The target is lipoprotein LpqH from Mycobacterium tuberculosis.

Target sequence: MDSGPKVVIDGKDQNVTGSVVCTTAAGNVNIAIGGAATGIAAVLTDGNPPEVKSVGLGNVNGVTLGYTSGTGQGNASATKDGSHYKITGTATGVDMANPMSPVNKSFEIEVTCSTKLAAALEHHHHHH

Starting antibody Fv, numbered sequentially along each chain: VH: QVQLVQSGAEVRKPGASVTVSCKTSGYTFTHYDLVWVRQAPGQGLEWMGVIFQFMDLTYFAQKFKGRVTLTRDTSTSTVFMELSSLRSDDTAIYYCARVVWLIFGDGSASYLDFWGQGTLVTVSS VL: DIVMTQSPLSLPVTPGEAASISCRSSQSLLLSDGNSALDWYLQKPGQSPQLLIYLASKRFTGVPHRFSGSGSGTEFTLKISRVEAEDVGVYYCMQSRNDLTFGQGTKVEIK

This is the structural model for those sequences.
């Protein structure tokens, strides 16, 4: 049974509900959580272990939070076990009330891609 | 070796616009944010705005809101500053500078480690 | 905006002597870890500003040890232990706690 997505920011569960959509394109796994309104998404490489390219965490108390690899701000790592992903790290945010004072917040994302999509993702590597 | 190379001096009449470019090299362009700072003749330094690369966002000092635009071209590692509705008191040397953020729990500090050579913009009738 | 006030505004010095420049902020620059969001820059004649000190007291790479910064919160000092001819120019403090603001500058000259 799928227990649903887990999103924790600074140790506080965000209580996200809704669908998890996983797609593969151009050697990346794109994960979207709770629909477009949440703004929660991740882009990982499709290797093992996955590398985190980006994470969007949406807006949290007026702070838009994210991580992008290679910027020198924040950090992220991921593990994969079958269709189950765990992504942890530190996201950086800008609060439009004080944009010249960026902040860091810890995060954890734990999700399972669906069985139907998991089968499609597995087969993609070997087509042709 | 990090370098920020700005476009050449400009002369404009009041009411016109000007664009100053800042071409970067010696580092990965999207890894650092950039600010613009100006200096009127014989005067001190005045911050104008920032372009955040990690968020693709711009933010401006209140004095310049509505008159300044910052854009970028990632393929040429270049930032552009456009100042519109020019007045004679916009005559200044305009600098781009690279930002390093030092982020602590409830906020951050920053410093400007590399600066462009400056671009003189003269506004006269 | 946080107002930065420097003194003196003009500082004639003899080579080999010490120099001291003060900078005061209208609001505390203190961060939660105890550092202060205060930089010092030097603008040599005809040149762009260059970073000397960040976080009030940390020397930027390649900056000679004769430059030292001190202070916390709202009161800050830049010291040059033995002024050299190449140290001539205008020194600016800058706060980065929020929207960046600079002091008026202190012009250091050889007398």

All structures and outcomes here are computed predictions, not laboratory measurements.

## Trial 1: H:Val99 and L:Arg97

The first swaps are H:Val99→Ala and L:Arg97→Asp (H: marks the heavy chain, L: the light chain, and target residues have no prefix). Predicted target engagement falls relative to the starting design, which remains our reference.

Neither valine nor alanine holds a steady contact. L:Arg97 grazes Asn98 and Ser101, while the oppositely charged aspartate grazes Met100 and Ser101. The cost may be indirect, since H:Ser108 loses its backbone hydrogen bond to Ser101.

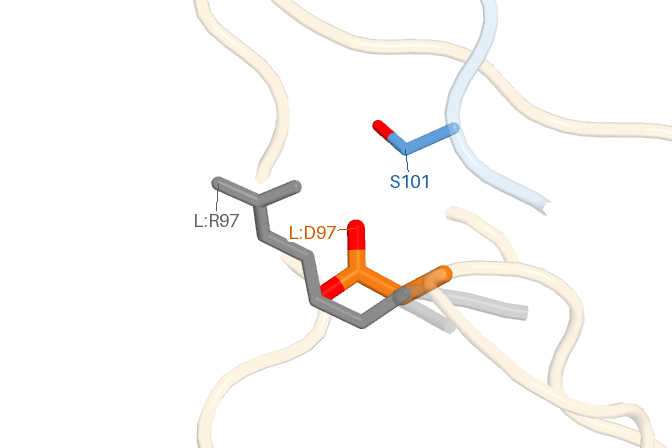
L:Arg97→Asp beside Ser101, with the old side chain gray, the new one orange and the target blue. In every panel, a dashed line is a polar contact in that particular model; a bond that most other predictions lack is treated as absent in the text.

## Trial 2: H:His31 and H:Val50

The H:His31→Asn, H:Val50→Trp variant's predicted affinity drops sharply.

In the reference, H:His31 in CDR-H1 rests against Gly70 and Thr71, and H:Val50 in CDR-H2 against Met100. The variant has no reliable pose. Tryptophan may crowd Met100, or asparagine may cover its loop poorly.

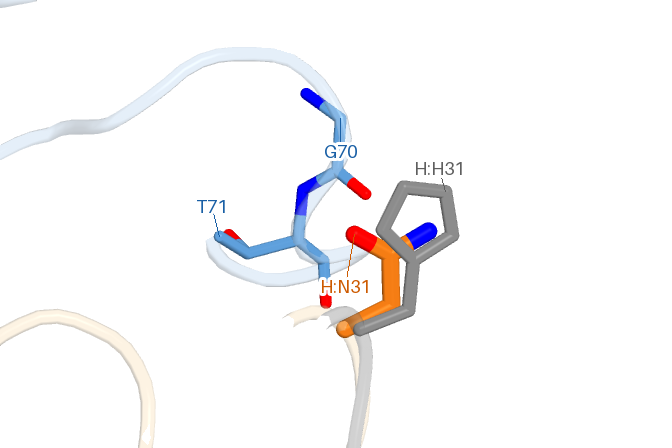
H:His31→Asn near Gly70 and Thr71, with the variant laid onto the reference pose.

## Trial 3: H:Leu57 and L:Leu100

Once H:Leu57→Ile and L:Leu100→His are introduced, the antibody is predicted to bind more tightly. This becomes the reference.

H:Leu57 contacts only Val94, whereas isoleucine also reaches Thr64 and Met96. Branching nearer the backbone may suit this largely nonpolar patch. In CDR-L3, histidine keeps leucine's contact with Met100, and elsewhere H:Phe54 gains Tyr67 and Thr68. Neither swap can take sole credit.

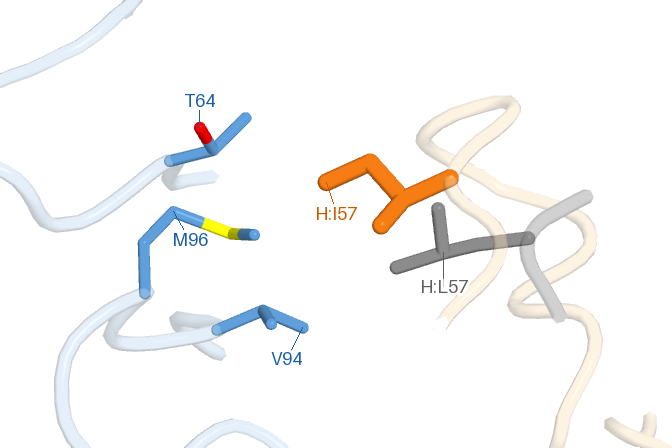
H:Leu57→Ile with Thr64, Val94 and Met96.

## Trial 4: H:His31 and H:Tyr59

With H:His31→Tyr and H:Tyr59→Lys, the antibody is expected to bind much less tightly.

H:His31 in the reference now also hydrogen-bonds to the backbone of Ser69 and Gly70, a geometry tyrosine is unlikely to copy. H:Tyr59 lies against Pro99 and Met100, where lysine would replace a flat ring with a flexible, charged chain. Both explanations are inferences, as the variant cannot be placed with confidence.

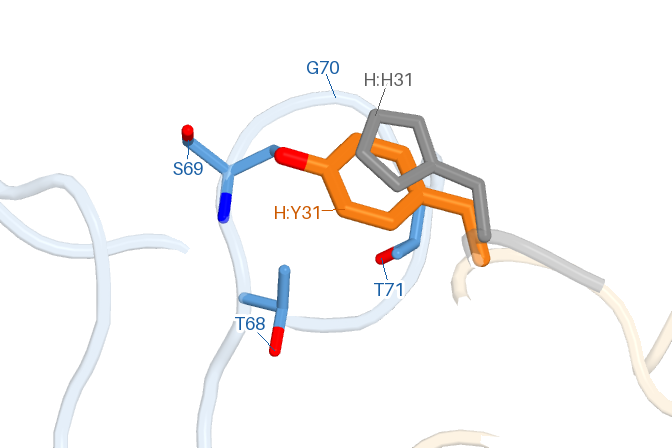
H:His31→Tyr near Ser69, Gly70 and Thr71, with the variant laid onto the reference pose.

## Trial 5: H:Tyr59 and H:Ser108

For H:Tyr59→Phe with H:Ser108→His, predicted affinity is severely compromised.

Phenylalanine keeps the ring that meets Pro99 and Met100, losing only the hydroxyl. The larger change is in CDR-H3, where H:Ser108 sits against Ser101 and Pro102 and bonds to Ser101 through its backbone. Histidine may be too bulky there, though no dependable pose emerges to show it.

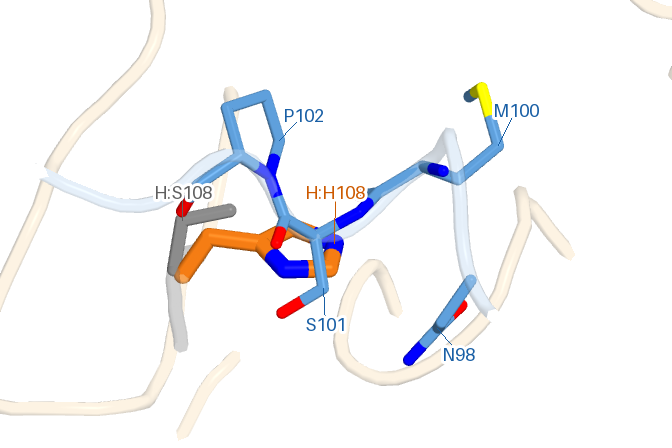
H:Ser108→His near Met100, Ser101 and Pro102, with the variant laid onto the reference pose.

## Trial 6: L:Asn98 and L:Asp99

The predicted effect of L:Asn98→Tyr and L:Asp99→Ser is a large reduction in target engagement.

L:Asn98 brushes the target's Asn98 and Met100, while tyrosine finds no lasting partner. Serine meets Met100 more fully than aspartate does, but H:Ile103 loses Thr92. These small shifts do not explain so large a drop.

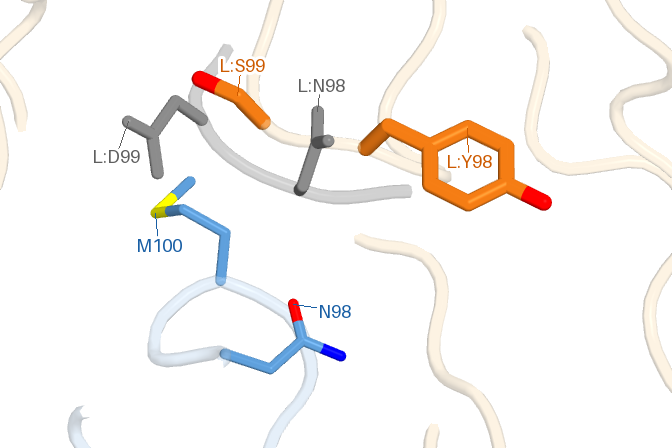
L:Asn98→Tyr and L:Asp99→Ser beside the target's Asn98 and Met100.

## Trial 7: H:Phe52 and H:Tyr59

The H:Phe52→Tyr, H:Tyr59→Leu variant's computed affinity decreases greatly.

Both original rings touch Pro99, with H:Phe52 also covering Val94 and H:Tyr59 covering Met100. Proline stacks well against aromatic faces, so losing one ring and making the other more polar could disrupt this arrangement. The variant's pose is too uncertain to tell.

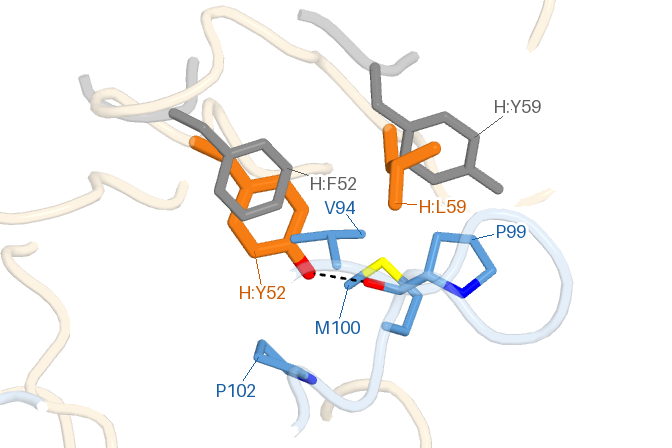
H:Phe52→Tyr and H:Tyr59→Leu with Val94, Pro99, Met100 and Pro102.

## Trial 8: H:Phe54 and L:Arg97

Once H:Phe54→Leu and L:Arg97→Tyr are in place, the model predicts a tighter binder. Both swaps enter the reference.

Phenylalanine spans Gly66, Tyr67 and Thr68, while leucine keeps only Thr68, so a broader footprint is not automatically better. L:Tyr97 only skims Met100 and Ser101, where arginine skims Asn98 and Ser101. A new backbone-to-backbone hydrogen bond between H:Gly105 and Asn104 may contribute to the gain.

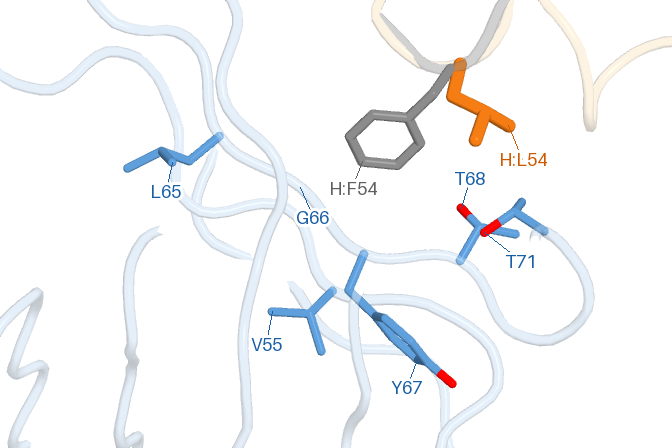
H:Phe54→Leu with Gly66, Tyr67, Thr68 and neighboring target residues.

## Trial 9: H:Val35 and H:Leu54

With H:Val35→His and H:Leu54→Phe, binding is expected to be far weaker.

Phenylalanine recovers Gly66 and Tyr67, and histidine, like valine, only grazes Met100. However, H:Val50 loses Met100, and H:Ser108 loses both Pro102 and its backbone bond to Ser101. Since earlier references accommodate H:Phe54, the larger, polar histidine is the likelier disturbance, although it is not tested alone.

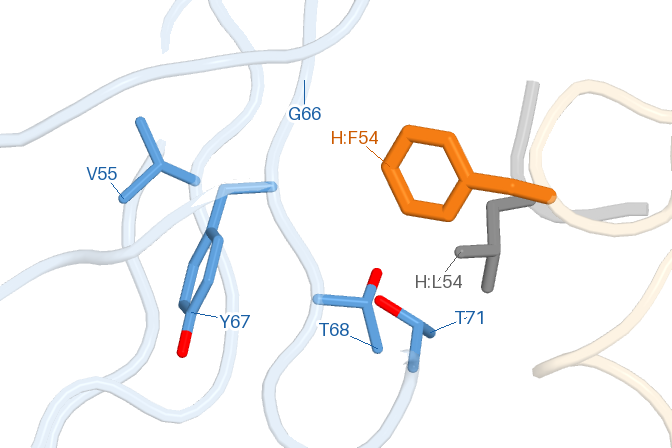
H:Leu54→Phe with Gly66, Tyr67, Thr68 and neighboring target residues.

## Trial 10: H:Trp101 and H:Ser108

For H:Trp101→Thr with H:Ser108→Asp, predicted affinity is compromised.

H:Trp101 covers Met100 and Pro102 and makes a backbone hydrogen bond to Gln73, while H:Ser108 holds Ser101 and Pro102. The variant adopts a different pose, with both new residues against Thr115 and the aspartate bonded to the backbone of Lys116. Removing a large ring and adding a charge probably undermines CDR-H3's hold on the original site.

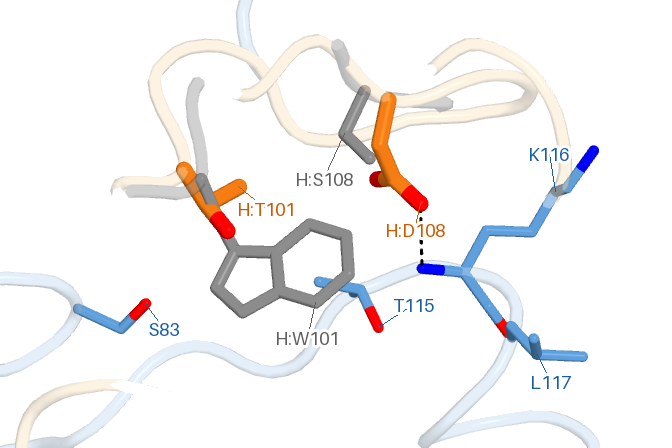
H:Trp101→Thr and H:Ser108→Asp near Thr115 and Lys116, with the reference laid onto the new pose.

## Trial 11: H:Phe52 and H:Leu54

The effect of H:Phe52→Tyr and H:Leu54→Gln is reduced predicted engagement.

Both keep their predecessors' contacts and add a hydrogen bond, tyrosine to the backbone of Pro99 and glutamine to Thr68. Meanwhile, H:Ile103 loses Thr92. Polar groups must shed water to enter an interface, and these bonds may not repay that cost.

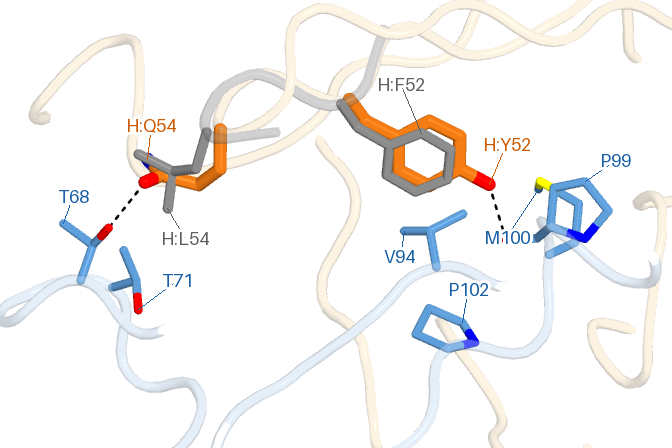
H:Phe52→Tyr and H:Leu54→Gln with Thr68, Val94, Pro99 and nearby target residues.

## Trial 12: H:Phe52 and H:Leu54 again

The H:Phe52→Met, H:Leu54→Ile variant's modelled affinity decreases.

Methionine keeps Pro99 but trades Val94 for Met100, and isoleucine stays on Thr68. H:Met55 gains Thr92, and L:Tyr97 forms a backbone hydrogen bond to Ser101, but H:Ser108 loses its bond and packing there. Both swaps remain hydrophobic, which suggests that shape matters too.

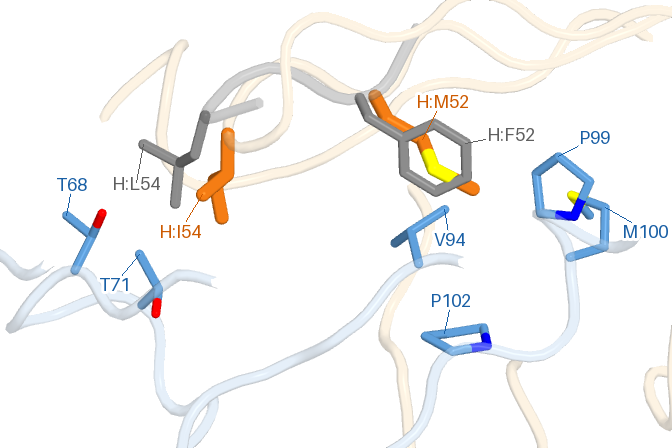
H:Phe52→Met and H:Leu54→Ile with Thr68, Val94, Pro99, Met100 and nearby target residues.

## Trial 13: H:Tyr59 and H:Ser108

Once H:Tyr59→Thr and H:Ser108→Lys are introduced, the antibody becomes a much weaker predicted binder.

No trustworthy pose is found. Threonine is probably too short to replace the ring on Pro99 and Met100, and lysine puts length and charge where serine nestles against Ser101 and Pro102.

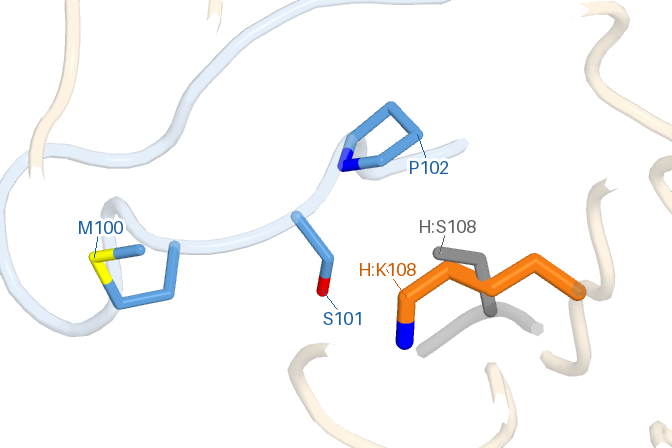
H:Ser108→Lys with Met100, Ser101 and Pro102.

## Trial 14: H:Val99 and H:Gly105

With H:Val99→Ile and H:Gly105→Glu, the antibody is expected to bind more tightly. The variant becomes the reference.

Isoleucine just reaches Met100, where valine has no steady contact. Glutamate gives up glycine's backbone bond to Asn104 without finding a stable partner, and H:Ser108 loses Pro102. These contacts do not account for the gain, though the extra bulk of H:Ile99 may help support CDR-H3.

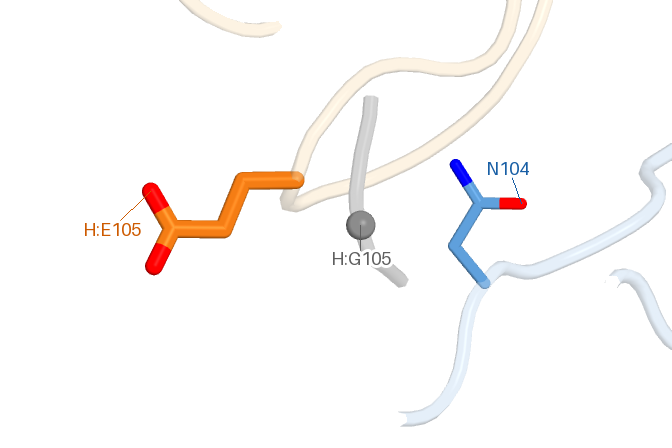
H:Gly105→Glu beside Asn104.

## What the predictions favor

The best design comes from trial 14. It has a confidently modelled interface and is predicted to bind far better than the start. It carries H:Phe54→Leu, H:Leu57→Ile, H:Val99→Ile, H:Gly105→Glu, L:Arg97→Tyr and L:Leu100→His.

Final sequence: VH: QVQLVQSGAEVRKPGASVTVSCKTSGYTFTHYDLVWVRQAPGQGLEWMGVIFQLMDITYFAQKFKGRVTLTRDTSTSTVFMELSSLRSDDTAIYYCARIVWLIFEDGSASYLDFWGQGTLVTVSS VL: DIVMTQSPLSLPVTPGEAASISCRSSQSLLLSDGNSALDWYLQKPGQSPQLLIYLASKRFTGVPHRFSGSGSGTEFTLKISRVEAEDVGVYYCMQSYNDHTFGQGTKVEIK

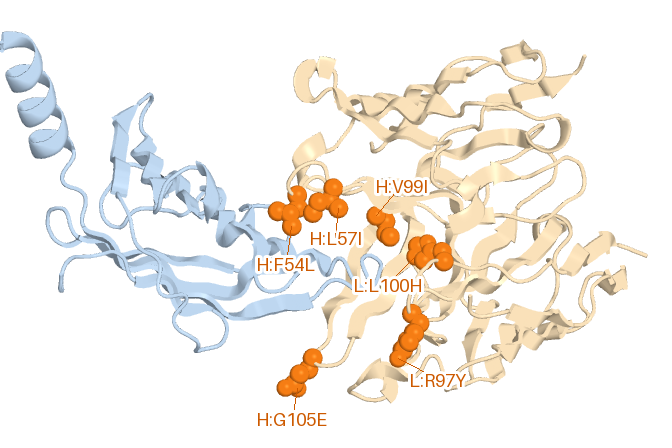
The final complex, with the target pale blue, the binder pale orange and side chains that differ from the start as orange spheres.

Every trial changes two residues, so preferences at single positions remain inferences. The predictions favor enclosing the target loop from Pro99 to Pro102 with rings and compact nonpolar groups. H:Trp47, H:Val50, H:Tyr59, H:Trp101 and L:His100 surround Met100, while H:Phe52 and H:Tyr59 meet Pro99. A small serine at H:108 hydrogen-bonds to Ser101.

Beside that loop, the target's strands suit aliphatic side chains. H:Ile57 covers Thr64, Val94 and Met96, H:Leu54 now meets Thr64 and Leu65, and H:Met55 adds to Thr64. H:Ile103 spans Thr92 and Pro102 through Asn104. Histidine at H:31 supplies hydrogen bonds to the backbone of Ser69 and Gly70.

The predictions argue against replacing H:His31, H:Phe52, H:Tyr59 or H:Trp101, adding bulk at H:35 or H:50, and putting a large or charged residue at H:108. They also give no support to making H:52 and H:54 more polar for the sake of extra hydrogen bonds.